# Editing a minibinder against the RNA polymerase subunit Rpo6

Rpo6 is a small subunit of the DNA-directed RNA polymerase of archaea, here from Thermoprotei. Its binding site combined an exposed strand, a proline-rich loop and helical surfaces where nonpolar side chains lay among charged ones.

Target sequence: MKESEVISFIKKLPVRVGPPRLTRYEKARIVAARALQLSLGALPLIDISNLPKDPTEIAKEELRRGVLPITLVRIKPSGEKELVPVNKLLELEKKLFGRIEI

Starting binder: GRIEIGDGEGNEEMKPLVVRMEKRLEELAPDDEELRDRLMALFFIYRERFIDRIAERYGEPTEADEEEFFEEMEDVLEERKEELQ

Predicted starting complex, target first:
């Protein structure tokens, strides 16, 4: 991505609270929460016939494939909140960094 | 489903350099929260580039590498401030 394109993109401020990608902490929390749901009997949202049956690994793949209907509530110290769909942050990460790391 | 994330709650983005840059940006743009958010977003992009550059050489950045990066970013973000306003 050219430097001028990065500047133009950042001026739009695609998210107001936090970085323009899922942080490592956010990814871990999403995966942990989803893995718990799967452990309690929730149905996978992807075909798992060729995956390890470990709930954590299934949750990671669900996140990677962008099928999780999850919204983050990011909160500044000021108390300001922003609701950011997880899939928006995945799209931003791919656009800005060329890949999504889970 | 919703997941709540507060600033400073075990976020990898709370590493010392991130906290230090946030403090510096309050000095650089004290009255413009949106500008501070734009500058911080740019800092995160440049940090990812820095980490990638170090990884191509040999592993992880030293404290000296991080200090040099931070000092460079102070200058770069100050120069870019007007472009992001």
């Amino acid at each position: 991505m050219k430097e001028s394109e990065v500047i133009s993109f950042i001026k739009k401020l695609p998210v107001r609270v936090g970085p323009p990608r899922l942080t490592r902490y956010e990814k871990a929390r999403i995966v942990a929460a989803r893995a718990l749901q799967l452990s309690l009997g929730a149905l996978p949202l992807i075909d798992i016939s060729n995956l390890p049956k470990d709930p954590t690994e299934i949750a990671k793949e669900e996140l990677r494939r962008g099928v999780l209907p999850i919204t983050l509530v990011r909160i500044k110290p000021s108390g300001e909140k922003e609701l950011v769909p997880v899939n928006k942050l995945l799209e931003l990460e791919k656009k800005l960094f060329g890949r999504i790391e889970i | 489903g919703r997941i709540e994330i507060g600033d400073g709650e075990g976020n990898e983005e709370m590493k010392p350099l991130v906290v230090r840059m946030e403090k510096r940006l309050e000095e650089l743009a004290p009255d413009d929260e949106e500008l501070r958010d734009r500058l911080m977003a740019l800092f995160f992009i440049y940090r990812e580039r820095f980490i990638d550059r170090i990884a191509e050489r040999y592993g992880e950045p030293t404290e000296a590498d991080e200090e040099e990066f931070f000092e460079e970013m102070e200058d770069v973000l100050e120069e870019r401030k007007e472009e992001l306003q």

The 85-residue binder began with a short strand, followed by a loop and three helices. Each variant was made from the running best and compared with it. All structures and binding outcomes here were predicted rather than measured.

## E13→G

The loop edit E13→G left predicted affinity essentially unchanged. Neither glutamate nor glycine made a lasting contact with the target. The binder's strand lost contacts with target R29 and I75, at no evident cost.

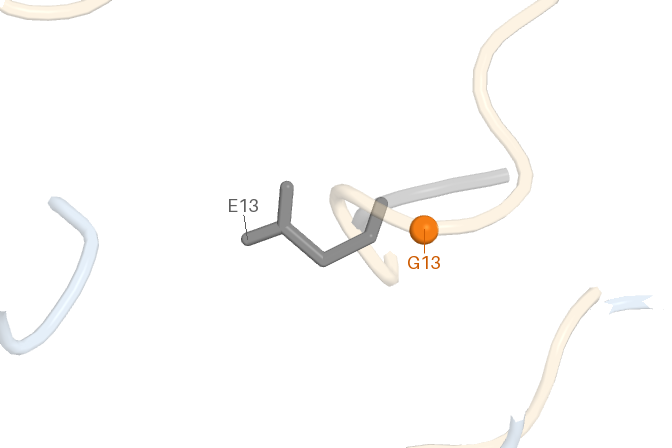
E13→G, with the old binder laid onto the new pose, the old side chain gray and the new one orange; target residues, blue in other close-ups, are too distant to appear. Here and below, any dashes link polar atoms that lie close in one sampled model; some don't hold up in repeat predictions, and the text doesn't count them.

## R2→K

In the binder's strand, R2→K was expected to neither help nor hurt. Both long, positive side chains rested against target V73, so lysine seemed an adequate substitute.

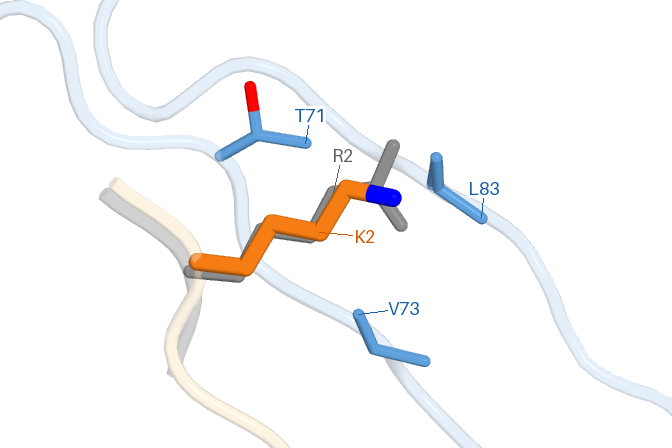
R2→K beside target T71, V73 and L83.

## I45→K

Predicted affinity decreased sharply with I45→K, in the second helix. Isoleucine had nestled against target I10 and L96, whereas the variant could not be placed reliably on the target. Its contacts were therefore unknown, but burying a charge among nonpolar side chains was a likely obstacle.

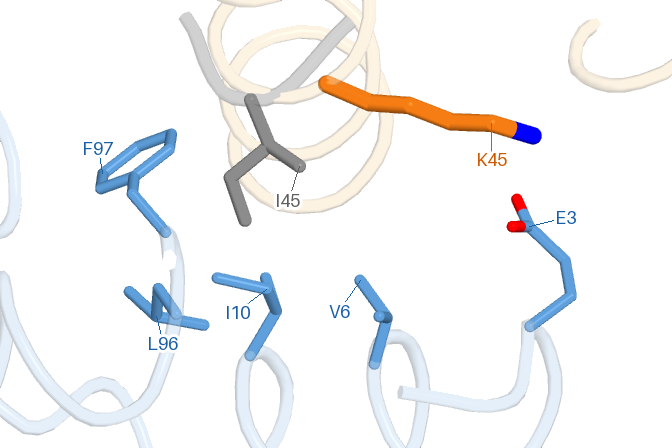
I45→K, with the variant laid onto the earlier pose, near target E3, V6, I10, L96 and F97.

## R80→F

R80→F, in the third helix, was expected to hurt. Arginine had touched target I7 and formed a salt bridge with target E3. Phenylalanine kept only the I7 contact, suggesting that a nonpolar ring could not make up for the lost charge pair.

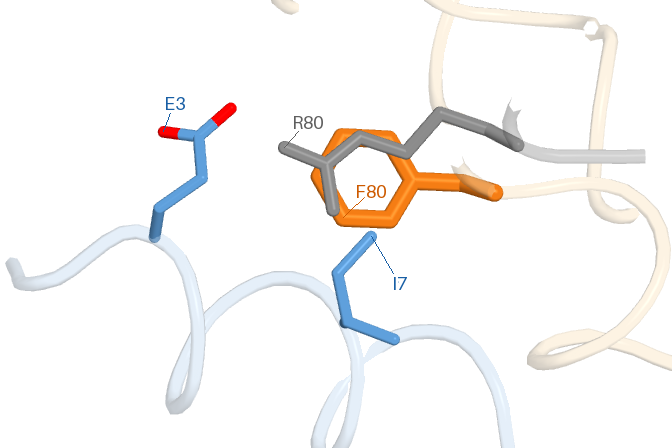
R80→F with target E3 and I7.

## Q85→E

At the binder's C-terminus, Q85→E made little difference to predicted affinity. Glutamine had only grazed target K11, and glutamate found no stable partner despite that lysine's opposite charge.

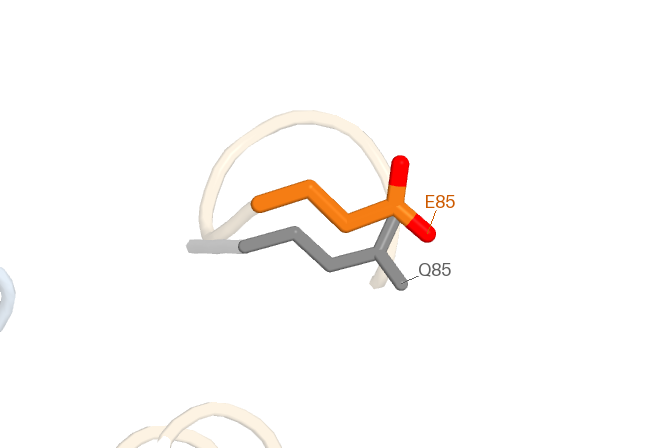
Q85→E, with no target residue near enough to show.

## I5→V

Predicted affinity held steady when I5→V shortened a side chain in the strand. Valine lost touch with target R29 but still lay against target Y25 and E26. It also kept the backbone hydrogen bonds to target V73 and I75, as might be expected of another strand-favoring, β-branched residue.

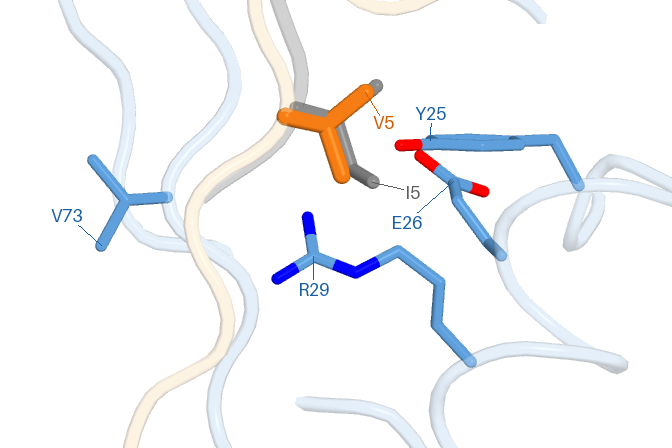
I5→V among target Y25, E26, R29 and V73.

## A41→Q

With A41→Q, in the second helix, predicted affinity increased greatly. Alanine had reached only target I10. Glutamine kept that contact, extended to target L13 and hydrogen-bonded to the backbone of target G18, while neighboring binder residues shifted their contacts. Its length probably filled spare room and brought an amide to the loop's exposed backbone. This variant became the running best.

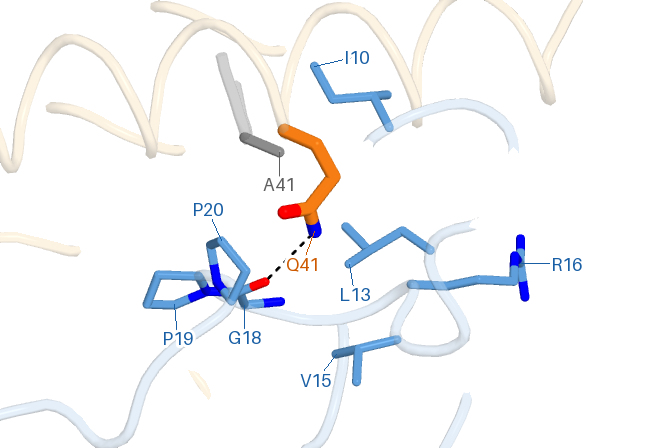
A41→Q with target I10, L13, V15, R16, G18, P19 and P20.

## Y46→E

Y46→E, further along that helix, was predicted to be neutral. Tyrosine had leaned on target E3 and hydrogen-bonded to it, whereas glutamate put a like charge nearby. The contacts did not explain why this was tolerated.

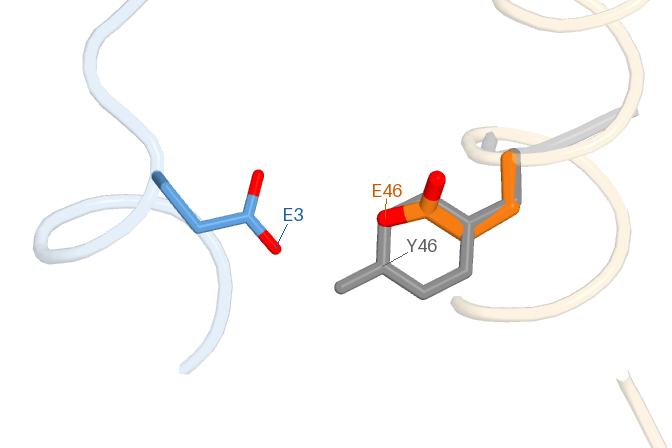
Y46→E next to target E3.

## E22→D

The first-helix edit E22→D left predicted affinity about where it was. Either acid merely brushed target P77. Elsewhere, binder I5 took over from binder I3 against target I30 and L72.

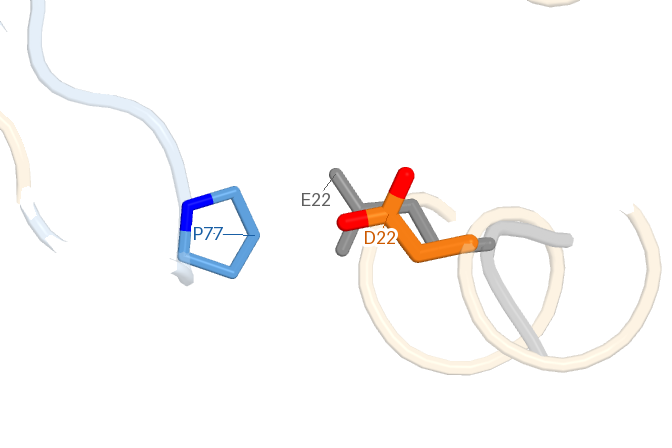
E22→D near target P77.

## I45→V

Predicted affinity decreased with I45→V. In the running best, isoleucine had spanned target I10, P20 and L96, but valine retained only L96. Being nonpolar was apparently not enough here, since the side chain also needed the reach to fill the patch.

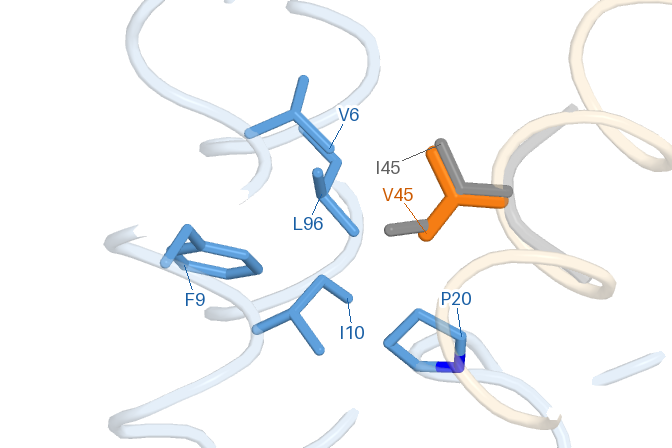
I45→V facing target V6, F9, I10, P20 and L96.

## F44→W

F44→W, in the second helix, was expected to help. Both rings lay against target G18 and P19, but tryptophan added a hydrogen bond to the G18 backbone. Glycine and proline offer good surfaces for an aromatic ring, so the broader indole, its NH group or both may have contributed. Contacts shifted elsewhere too, with binder E22 replacing binder D37 in a salt bridge to target K76. The running best now carried A41→Q + F44→W.

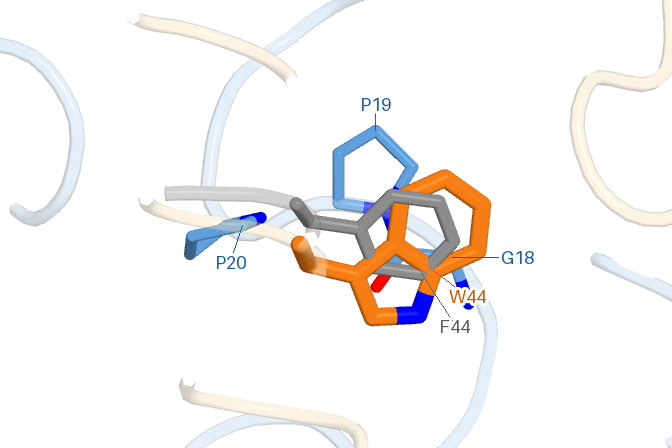
F44→W against target G18, P19 and P20.

## E13→W

Back in the binder's loop, E13→W decreased predicted affinity. By this stage the glutamate touched target V17, G18 and K76 and hydrogen-bonded to the G18 backbone. Tryptophan touched target V17, G18, P19 and R74 and bonded to the backbone of target I75. Meanwhile, binder N11 and W44 lost their hydrogen bonds to the target, suggesting that the bulky ring disturbed its neighbors.

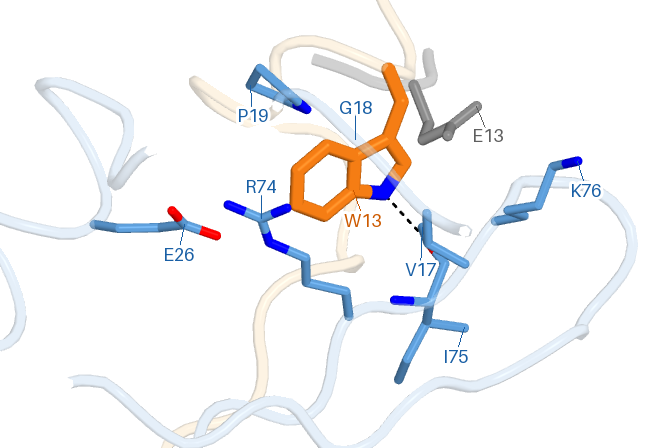
E13→W amid target V17, G18, P19, E26, R74, I75 and K76.

## R2→Y

No appreciable change in predicted affinity followed R2→Y. Tyrosine rested on target T71 where arginine had rested on target V73. This strand position evidently did not need a positive charge.

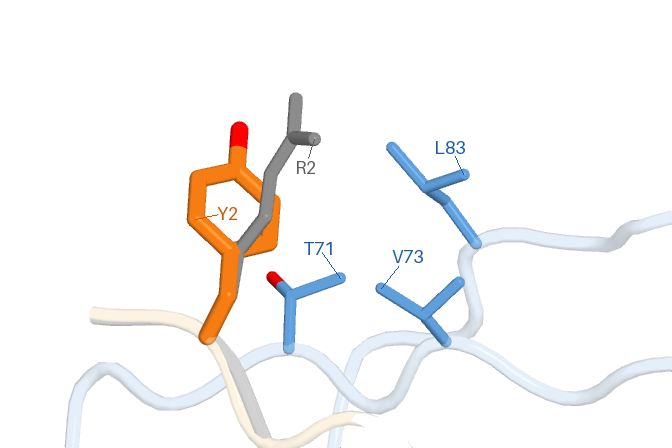
R2→Y beside target T71, V73 and L83.

## N11→F

The loop edit N11→F was expected to hurt badly. Asparagine had hydrogen-bonded to the backbone of target I75. Phenylalanine, whose side chain cannot make that bond, settled against target P19, and binder I3, I5 and E12 each lost a contact. The small polar residue may have helped hold the loop and adjoining strand in place.

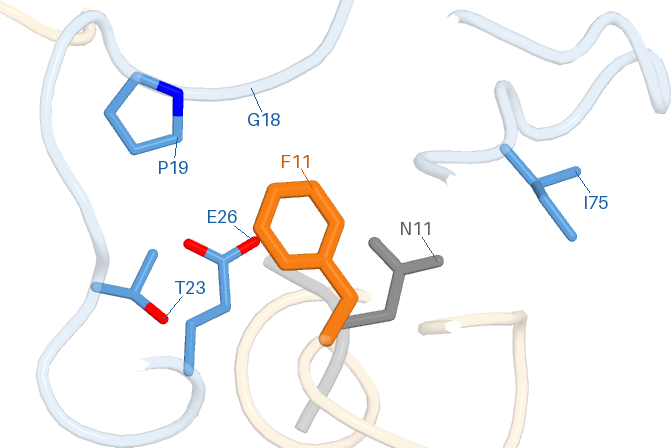
N11→F with target G18, P19, T23, E26 and I75.

## Q85→R

Q85→R scarcely moved predicted affinity. Arginine, like glutamine, only skimmed target K11. With either charge tolerated, the terminus appeared to contribute little to the interface.

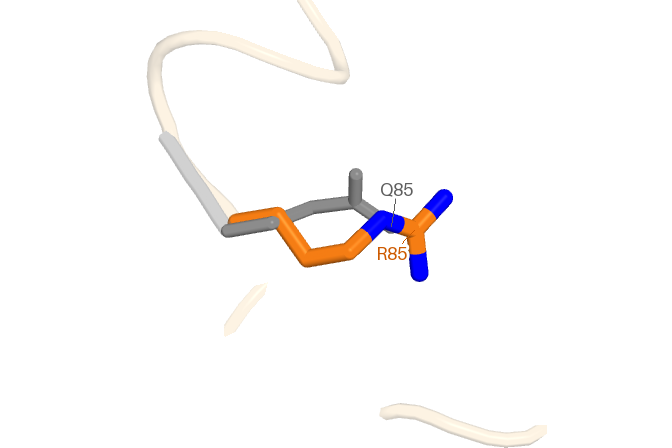
Q85→R, with no target residue within drawing range.

## I45→Q

A large decrease in predicted affinity came with I45→Q. Isoleucine had contacted target I10, L96 and F97, while glutamine touched target V6 and F97. Binder N11 and E13 also lost contacts. As with lysine, a polar tip probably suited this hydrophobic patch poorly.

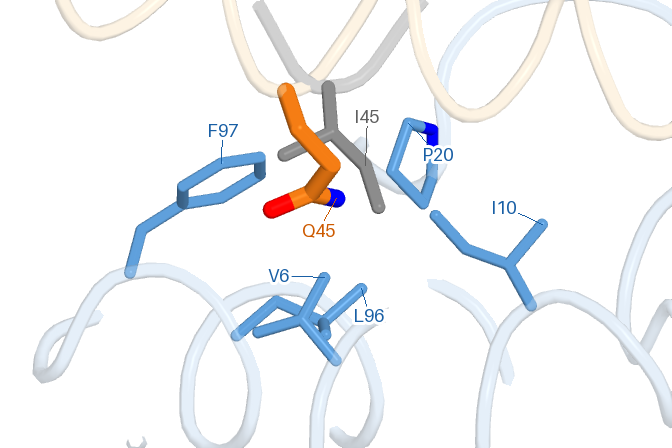
I45→Q facing target V6, I10, P20, L96 and F97.

## E13→T

Predicted affinity stayed level with E13→T. Threonine gave up glutamate's contacts with target V17, G18 and K76 and hydrogen-bonded to the backbone of target I75. Binder W44 lost its bond to target G18, as it had with E13→W, but binder N11 kept its own to target I75. That difference may explain why the smaller residue was tolerated.

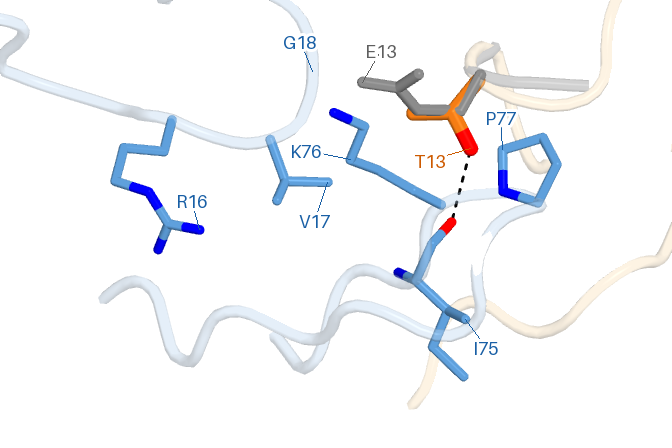
E13→T near target R16, V17, G18, I75, K76 and P77.

## W44→Q

W44→Q was expected to hurt severely. Glutamine still touched target G18 and P19 but lacked tryptophan's ring and its hydrogen bond to G18. Because that bond had vanished without penalty in E13→T, the missing aromatic surface seemed the likelier cause.

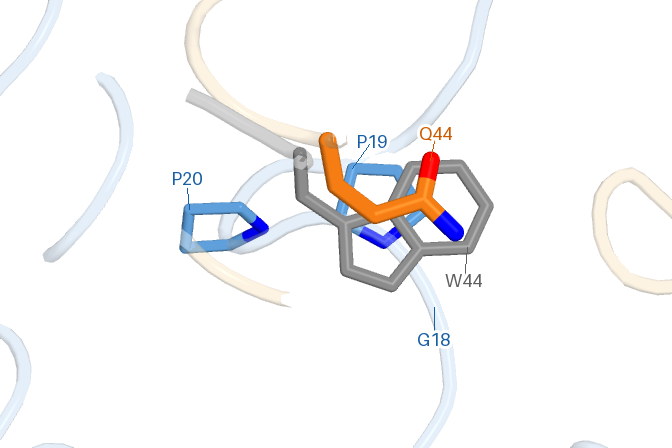
W44→Q against target G18, P19 and P20.

## E12→D

Shortening an acid in the loop, E12→D, decreased predicted affinity steeply. Glutamate had lain against target T23, whereas aspartate made only glancing contact with target Y25. Binder N11 lost its bond to target I75, and binder E13 lost contacts with target V17 and G18. Since the charge was unchanged, shorter reach or an altered loop shape was the probable reason.

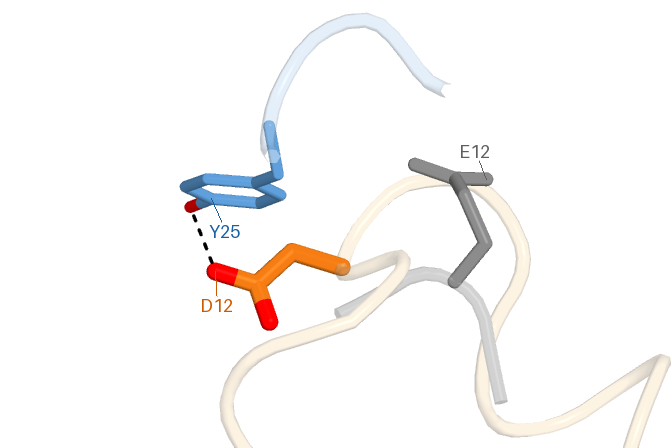
E12→D, with the old binder laid onto the new pose, near target Y25.

## The final design: A41→Q + F44→W

The best design overall carried A41→Q + F44→W, and its predicted affinity was far above that of the starting binder. Its interface was modelled with confidence.

Final binder: GRIEIGDGEGNEEMKPLVVRMEKRLEELAPDDEELRDRLMQLFWIYRERFIDRIAERYGEPTEADEEEFFEEMEDVLEERKEELQ

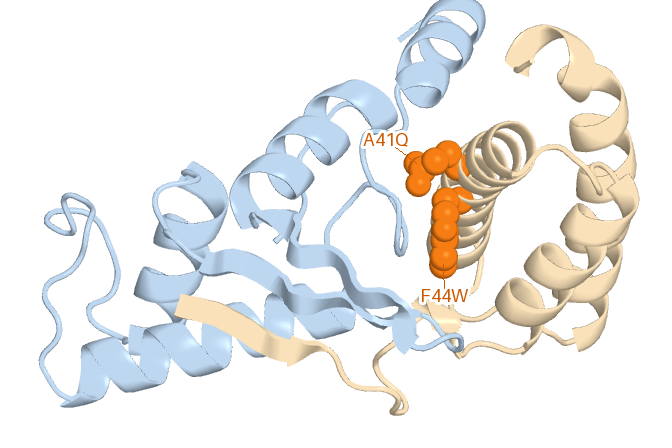
The final complex, with the target pale blue, the binder pale orange and the side chains of A41→Q + F44→W as orange spheres.

## What Rpo6 wants from a binder

The predictions favored a helix with distinct chemistry at closely spaced positions. At binder position 41 they preferred glutamine to alanine, probably because it reached both target I10 and the nearby loop backbone, at target V15 in the final model. Position 44 called for a large aromatic ring against target G18 and P19. Position 45 did best with isoleucine against target I10, L96 and F97, and smaller, polar or charged replacements were all expected to hurt.

Beyond that helix, the modelled binder paired its strand with the backbone of target P69, T71 and V73, and it tolerated the edits tried at binder positions 2 and 5. In the binder's loop, the predictions favored asparagine at 11 and glutamate at 12, and disfavored bulky aromatics at 11 or 13. They also favored keeping binder R80 opposite target E3. The edits tried at binder positions 22, 46 and 85 made little predicted difference, whereas even trimming a single carbon at 12 or 45 was a change to avoid.